# Fitting a minibinder to the flagellar chaperone FliS

How does a small protein cover oily side chains on its partner without stranding the charged ones beside them? That is the problem posed by FliS, a flagellar secretion chaperone from Bacillales, whose largely helical site mixes leucines and aromatic rings with acids and lysines. No binding has been measured here: every structure and outcome comes from a prediction model.

The target sequence: MQNAIQQQYLKVQVETASPGELTLLLYQGMVKSLLLAKSQFAQGNFEAMNESLHKVRAIISELIITLNMDYPIANDLRQLYEFYNRYIAEFMIKRKESMLDDVLEFARGLAETWKKAISSLKTGEQHG

The starting binder, 68 residues with four helices: MKPLSPEEAKERFRRLTEDPPEEFFEAALPSAEGRERELEAVVRILGSDDDDGESFEEQVERTLASLR

This is the structural model for those sequences.
Amino acid sequence: MQNAIQQQYLKVQVETASPGELTLLLYQGMVKSLLLAKSQFAQGNFEAMNESLHKVRAIISELIITLNMDYPIANDLRQLYEFYNRYIAEFMIKRKESMLDDVLEFARGLAETWKKAISSLKTGEQHG
Amino acid sequence: MKPLSPEEAKERFRRLTEDPPEEFFEAALPSAEGRERELEAVVRILGSDDDDGESFEEQVERTLASLR
């Protein structure tokens, strides 16, 4: 069984990632699953599409839980996450393609904004 | 707490991504306790049965390589 050895390597690789890199992995995971859902929607494969979207919703739920609520802006971000989590559920019922495009734009925008931010933090951390 | 409309959500998202306040990054970075939870979420959600084209290992490599 290669899965147990593979999962151990995955844990080691991920354990060396910074907190910012972990969050980026989640944002990119959303983008990947949304692109897959979009393809599955086009094929009419709605059962697979819903599985892909459940993965996106699981990611959003974890992002909500891990927010640092010590910062007032965290409430604004939580409202955004909650909106899109609900919007995905609504899309699964209504199946209006533009709604899926909206969620994809949200996920891509987060990933790009976050990537730029953590790249800047790495540059700023070089003090020595 | 009032739910956002689609128009309000898109507008807030646009403002956050055009000129993100520094507090946004502080709020989105997990606490020390949240880091452990985020790690387990990455492995559980992204590292499970996803054989549709790209493995978890490839996804991690692609994402982290884009930073370096």
């Amino acid at each position: 069984m290669q899965n147990a050895i593979q999962q151990q390597y995955l844990k080691v690789q991920v354990e060396t990632a910074s907190p910012g890199e972990l969050t980026l992995l989640l944002y990119q995971g959303m983008v990947k699953s949304l692109l897959l859902a979009k393809s599955q929607f086009a094929q009419g494969n709605f059962e697979a599409m819903n599985e892909s979207l459940h993965k996106v919703r699981a990611i959003i739920s974890e992002l909500i839980i891990t927010l640092n609520m010590d910062y007032p802006i965290a409430n604004d971000l939580r409202q955004l996450y909650e909106f899109y989590n609900r919007y995905i559920a609504e899309f699964m019922i209504k199946r209006k393609e533009s709604m899926l495009d909206d969620v994809l734009e949200f996920a891509r925008g987060l990933a790009e904004t976050w990537k730029k931010a953590i790249s800047s933090l790495k540059t700023g951390e070089q003090h020595g | 707490m009032k739910p956002l409309s689609p128009e309000e959500a898109k507008e807030r998202f646009r403002r956050l991504t055009e000129d993100p306040p520094e507090e946004f990054f502080e709020a989105a970075l997990p606490s020390a306790e949240g880091r452990e939870r985020e790690l387990e979420a990455v492995v559980r959600i992204l590292g499970s049965d996803d054989d549709d084209g790209e493995s978890f290992e490839e996804q991690v490599e692609r994402t982290l390589a884009s930073l370096r």

Each mutant carries its substitutions in the binder and is compared with the current lead, initially the starting design. Substitutions are carried forward only when a mutant takes the lead.

## Glu26Asn

Q: Glu26, in the binder's second helix, rests against target Tyr71. Is the Glu26Asn mutant predicted to bind more tightly or more loosely?

A: Neither; predicted affinity matches the current lead. Asparagine still meets Tyr71, so this contact seems not to need a negative charge.

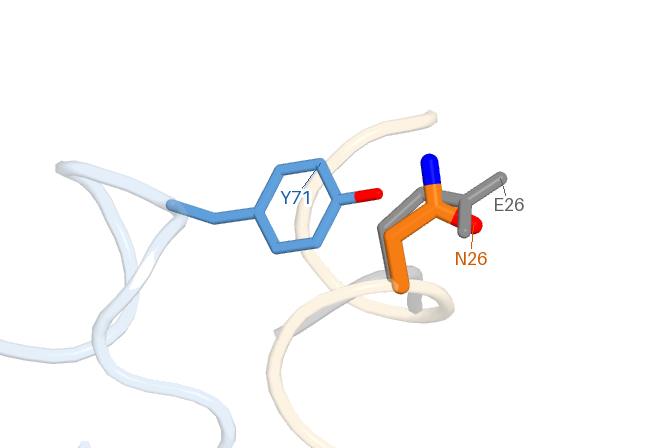
Glu26Asn beside target Tyr71, with the old side chain gray, the new one orange and target residues blue. Here and below, any dashes link polar atoms that lie close in one sampled model; a bond that most other predictions lack is treated as absent in the text.

## Asp50Glu

Q: Asp50, in a binder loop, has no steady target contact. Does Asp50Glu weaken or strengthen modelled binding?

A: Neither; it holds steady. The longer acid only grazes target Gln6, probably too lightly to matter.

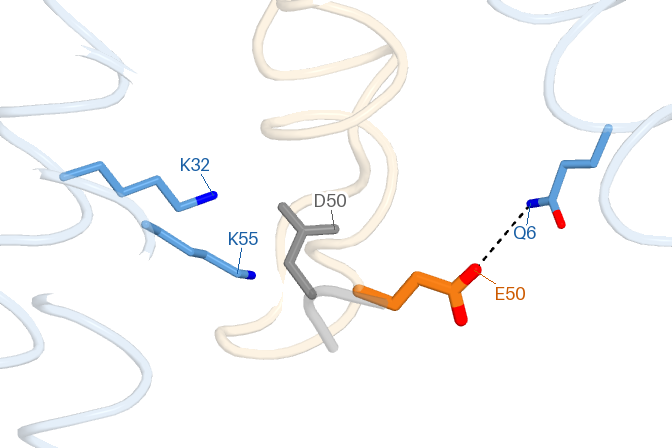
Asp50Glu with target Gln6, Lys32 and Lys55.

## Glu23Gln

Q: Glu23, in the second helix, touches target Tyr71 and Ile73. How does Glu23Gln alter recognition of the target?

A: Predicted recognition is unchanged. Glutamine keeps Tyr71 and lets go of Ile73, suggesting that neither the charge nor that contact is essential.

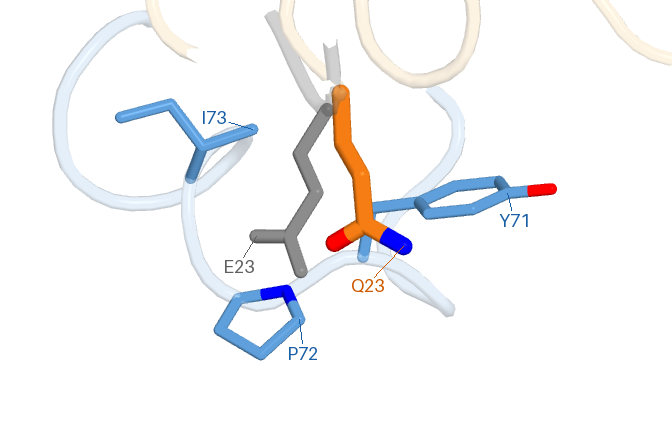
Glu23Gln with target Tyr71, Pro72 and Ile73.

## Phe25Met

Q: The ring of binder Phe25 lies against target Thr113, Trp114 and Ala117. What's the verdict on Phe25Met?

A: Neutral, with no expected change in binding. Methionine gives up Thr113 but reaches target Ile118 and Leu121, apparently a fair exchange of nonpolar surface.

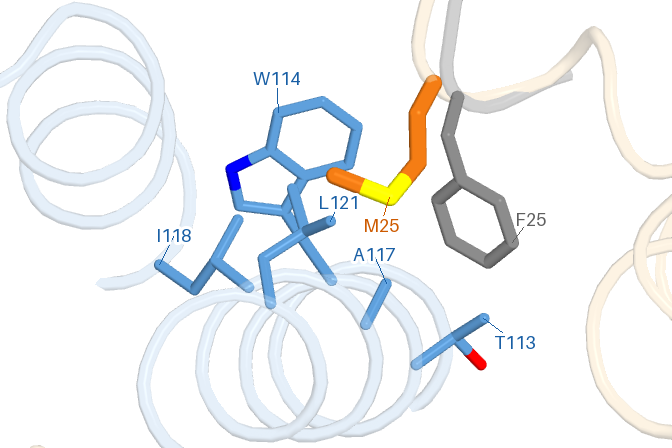
Phe25Met with target Thr113, Trp114, Ala117, Ile118 and Leu121.

## Leu29Met

Q: Leu29, in the loop after the second helix, contacts target Pro19 and Trp114. Is the Leu29Met mutant a tighter or a looser binder?

A: Tighter, by prediction, and it becomes the current lead. Methionine keeps both partners and adds target Gly20, while binder Glu23 gains a hydrogen bond to the backbone of target Ile73. A longer, unbranched chain may fit this recess better.

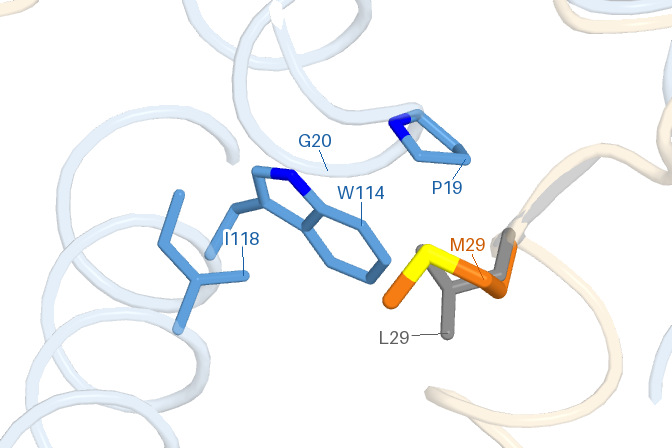
Leu29Met with target Pro19, Gly20, Trp114 and Ile118.

## Val60Thr

Q: Val60, in the fourth helix, meets target Val14 and Leu25. Does Val60Thr weaken or strengthen binding?

A: Neither; computed binding is steady. Threonine retains Leu25 and trades Val14 for target Leu10 and Gln13. Its similar shape, and a polar neighbour, may make the hydroxyl acceptable.

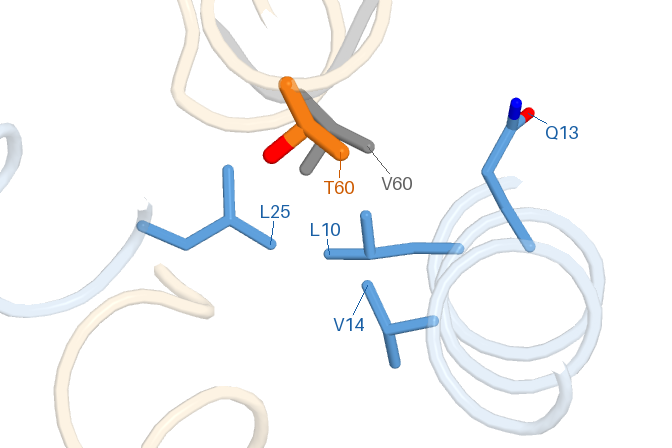
Val60Thr with target Leu10, Gln13, Val14 and Leu25.

## Phe24Leu

Q: Phe24, in the second helix, nestles against target Leu77 and Trp114. How does Phe24Leu alter recognition?

A: Predicted recognition worsens. Leucine keeps both contacts and adds target Ile73, but binder Glu23 loses its hydrogen bond to that residue's backbone. The smaller side chain probably fills the space less well than a broad, nonpolar ring.

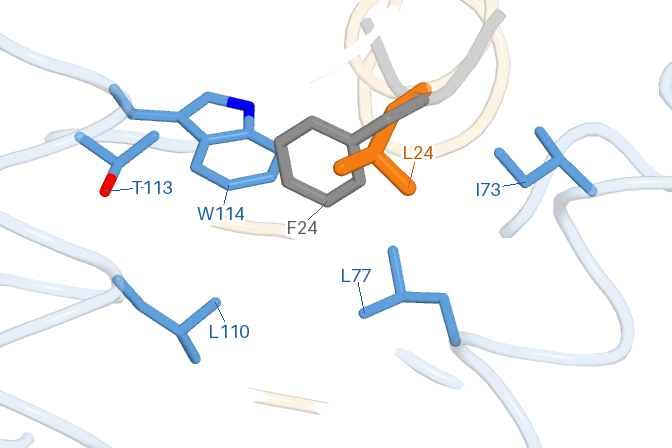
Phe24Leu with target Ile73, Leu77, Leu110, Thr113 and Trp114.

## Ala9Ser

Q: Ala9, in the first helix, sits against target Phe83 and Tyr84. What's the verdict on Ala9Ser?

A: Neutral; modelled binding is unchanged. Serine touches only Phe83, and is perhaps small enough to cause little disturbance.

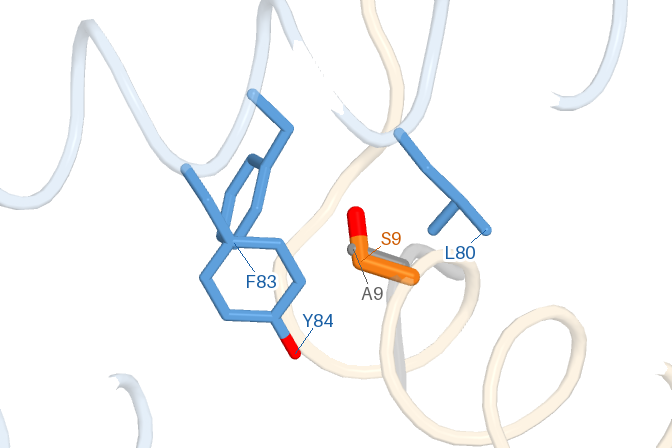
Ala9Ser with target Leu80, Phe83 and Tyr84.

## Glu26Arg

Q: Binder Glu26 still leans on target Tyr71. With its charge reversed by Glu26Arg, is the mutant tighter or looser?

A: Neither; expected affinity matches the current lead. Arginine also meets Tyr71. Acid, amide and base all serve, so charge appears unimportant here.

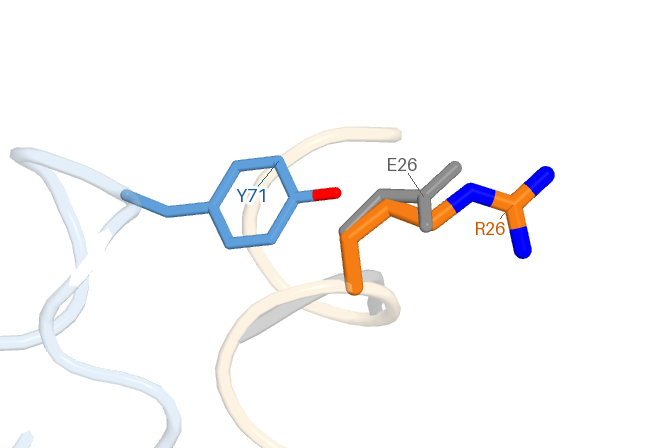
Glu26Arg beside target Tyr71.

## Phe13Met

Q: Phe13, in the first helix, contacts target Leu80, Glu105, Phe106 and Gly109. Does Phe13Met weaken or strengthen binding?

A: Neither, in the prediction. Methionine leaves Glu105 and picks up target Tyr84 and Leu110. This patch seems to need nonpolar bulk, with or without a ring.

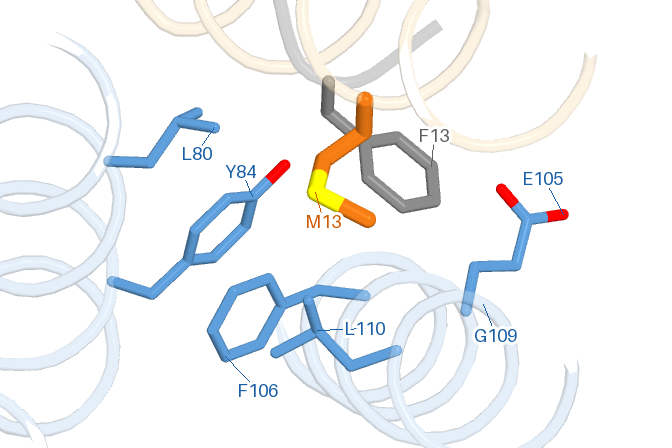
Phe13Met with target Leu80, Tyr84, Glu105, Phe106, Gly109 and Leu110.

## Leu64Lys

Q: Leu64, in the fourth helix, lies against target Glu21. How does Leu64Lys alter recognition?

A: Computed recognition is unchanged. Lysine only brushes target Gln13, Thr16 and Glu21. No salt bridge appears, so placing opposite charges nearby seems insufficient.

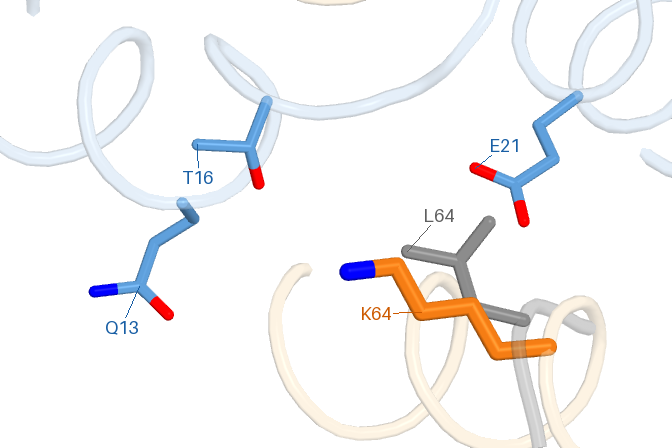
Leu64Lys with target Gln13, Thr16 and Glu21.

## Thr63Val

Q: Thr63, also in the fourth helix, touches target Leu24 and Leu25. What's the verdict on Thr63Val?

A: Favourable: predicted binding improves, and this mutant becomes the current lead. Valine keeps both leucines and adds target Gln28, while binder Leu64 reaches target Leu25. Replacing a hydroxyl with a methyl likely suits these oily neighbours without changing the shape.

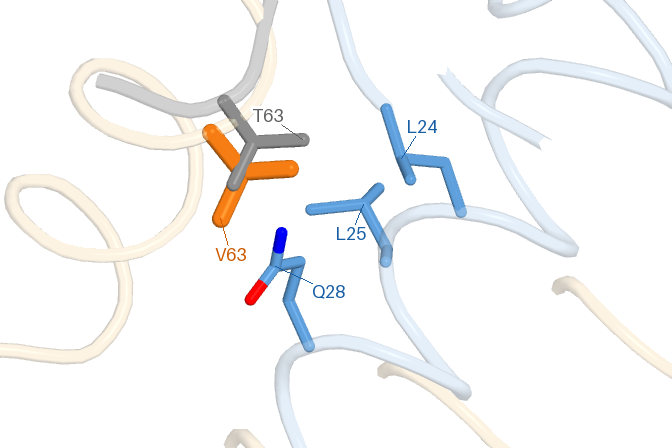
Thr63Val with target Leu24, Leu25 and Gln28.

## Thr17Glu

Q: Thr17, in the first helix, skims target Gly109 and Thr113. Is the Thr17Glu mutant tighter or looser?

A: Neither; modelled affinity stays level. Glutamate touches the same residues just as lightly, and its charge can presumably stay in water.

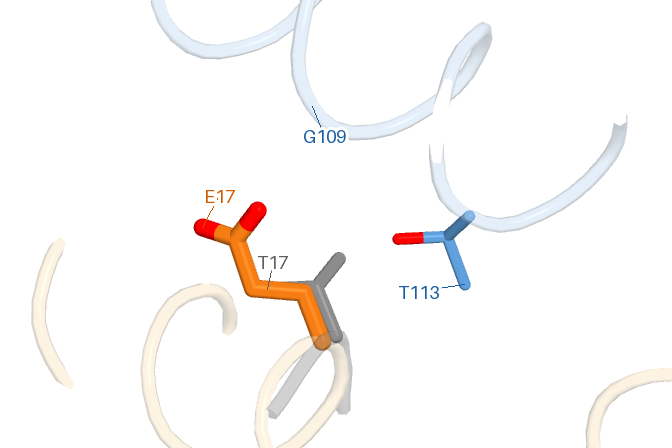
Thr17Glu with target Gly109 and Thr113.

## Phe24His + Leu46Ile

Q: Binder Phe24 contacts target Leu77, and Leu46, in the third helix, meets target Leu25 and Gly29. Does Phe24His + Leu46Ile weaken or strengthen binding?

A: It weakens predicted binding. Histidine keeps Leu77, while isoleucine only grazes target Leu25, Leu26, Gly29 and Ile59. A smaller, more polar ring or the altered branching could be responsible; this mutant cannot separate them.

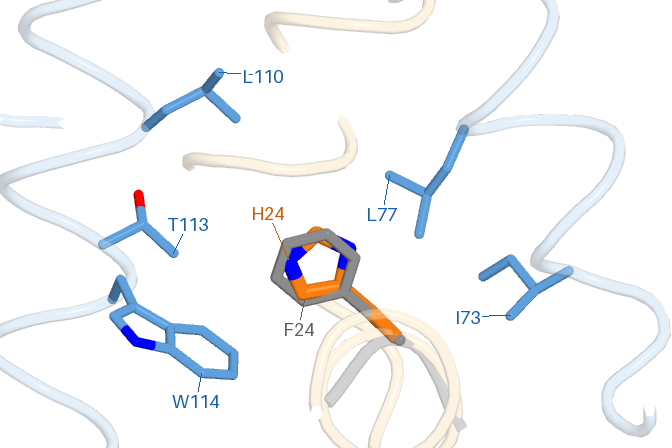
Phe24His with target Ile73, Leu77, Leu110, Thr113 and Trp114.

## Thr17Ile + Glu38Arg

Q: Binder Thr17 skims target Gly109 and Thr113. Glu38, in the third helix, hydrogen-bonds to target Thr23 and Thr66 and touches target Leu26. How does Thr17Ile + Glu38Arg alter recognition?

A: Predicted recognition improves, and the double mutant becomes the current lead. Isoleucine settles against Gly109 and Thr113. Arginine still bonds to both threonines, losing the backbone of Thr23 but gaining those of target Leu63 and Thr66. Elsewhere, binder Glu36 forms a salt bridge with target Lys11, while binder Arg12 loses one with target Asp76. Closer packing and arginine's reach as a hydrogen-bond donor are both plausible causes, but neither substitution is tested alone.

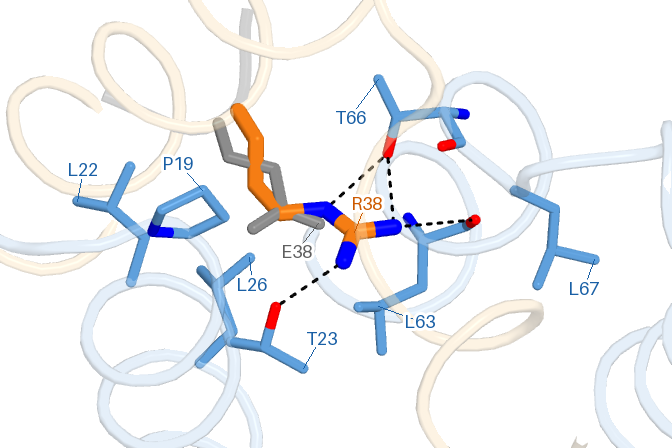
Glu38Arg with target Pro19, Leu22, Thr23, Leu26, Leu63, Thr66 and Leu67.

## Pro20Arg

Q: Pro20, in the loop after the first helix, has only a glancing contact with target Thr113. What's the verdict on Pro20Arg?

A: Favourable: modelled binding improves, making this the current lead. Arginine lies along target Ile73 and forms a salt bridge with target Asp76. It probably helps by pairing with the acid that binder Arg12 has released.

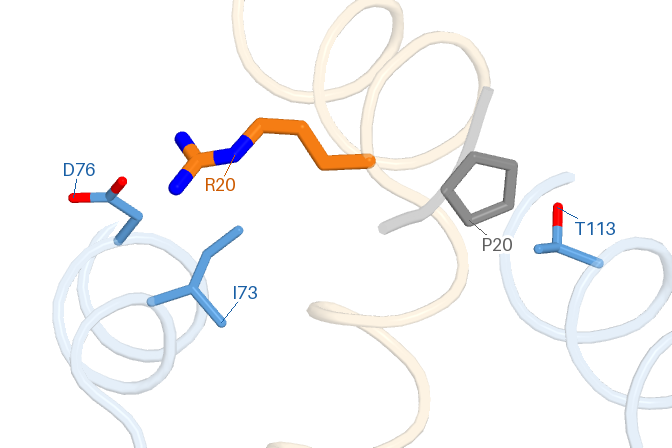
Pro20Arg with target Ile73, Asp76 and Thr113.

## Leu46Glu

Q: Binder Leu46 rests against target Leu25. Is the Leu46Glu mutant tighter or looser?

A: Far looser, by prediction. Glutamate makes only faint contact with target Leu25, Leu26, Gly29 and Ile59. It likely pays heavily for shedding water among nonpolar residues that cannot balance its charge.

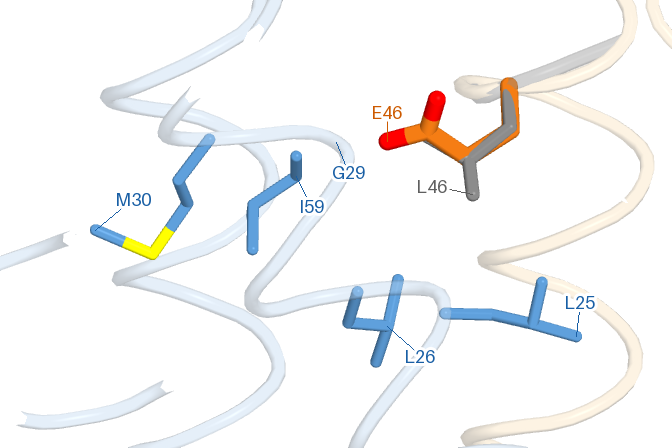
Leu46Glu with target Leu25, Leu26, Gly29, Met30 and Ile59.

## Arg35Leu

Q: Arg35, in the third helix, hydrogen-bonds to the backbone of target Glu15 and Ala17 and touches target Pro19 and Leu22. Does Arg35Leu weaken or strengthen binding?

A: It weakens computed binding. Leucine keeps only Pro19. Its side chain cannot donate hydrogen bonds, which probably costs the binder an anchor on this target loop.

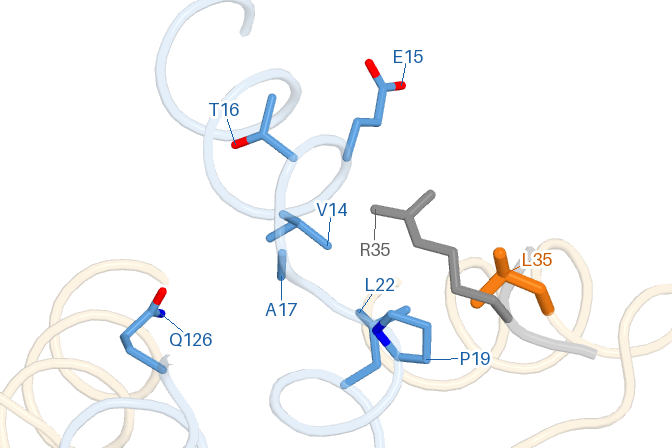
Arg35Leu with target Val14, Glu15, Thr16, Ala17, Pro19, Leu22 and Gln126.

## Pro30Ile

Q: Pro30, in the loop after the second helix, touches target Pro19. How does Pro30Ile alter recognition?

A: Predicted recognition is unchanged. Isoleucine makes the same contact, so proline's rigidity appears dispensable here.

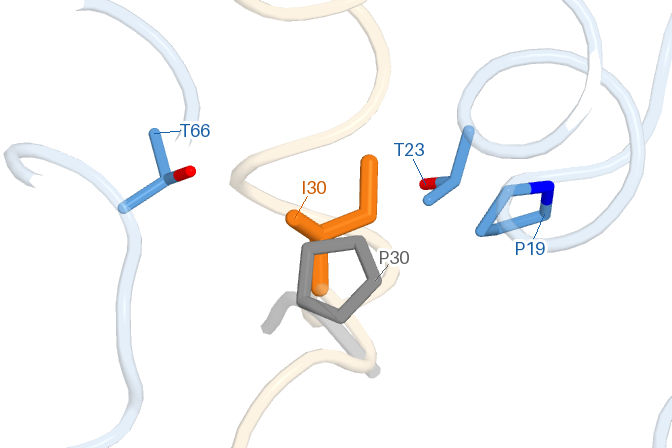
Pro30Ile with target Pro19, Thr23 and Thr66.

## The resulting design

The best design carries Thr17Ile + Pro20Arg + Leu29Met + Glu38Arg + Thr63Val. It is predicted to bind far better than the starting design, with a confidently modelled interface.

Its sequence: MKPLSPEEAKERFRRLIEDRPEEFFEAAMPSAEGRERRLEAVVRILGSDDDDGESFEEQVERVLASLR

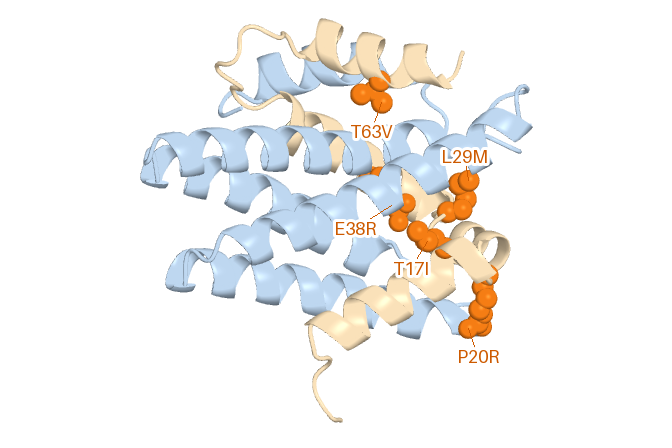
The whole final complex, with the target pale blue, the binder pale orange and side chains that differ from the start as orange spheres.

## What FliS wants from a binder

The predictions favor well-fitted nonpolar side chains on the target's oily patches. Around target Trp114, that means binder Phe24, which also meets target Leu77, and Met29, which reaches target Pro19 and Gly20. Around target Leu25, it means binder Leu46 and Val63. Binder positions 13 and 25 also cover nonpolar surface, but accept either phenylalanine or methionine.

They also favor arginine where it reaches a definite partner: binder Arg20 with target Asp76, and Arg35 with the backbone of target Glu15 and Ala17. Binder Arg38, bonded to target Thr23 and Thr66, and Ile17, against target Thr113, are supported only as a pair.

The substitutions tried at binder positions 9, 23, 26, 30, 50, 60 and 64 make little predicted difference. What the predictions disfavor is replacing the ring at binder position 24 with leucine, removing the hydrogen-bond donor at 35 and, most of all, putting an acid into the nonpolar surroundings of 46.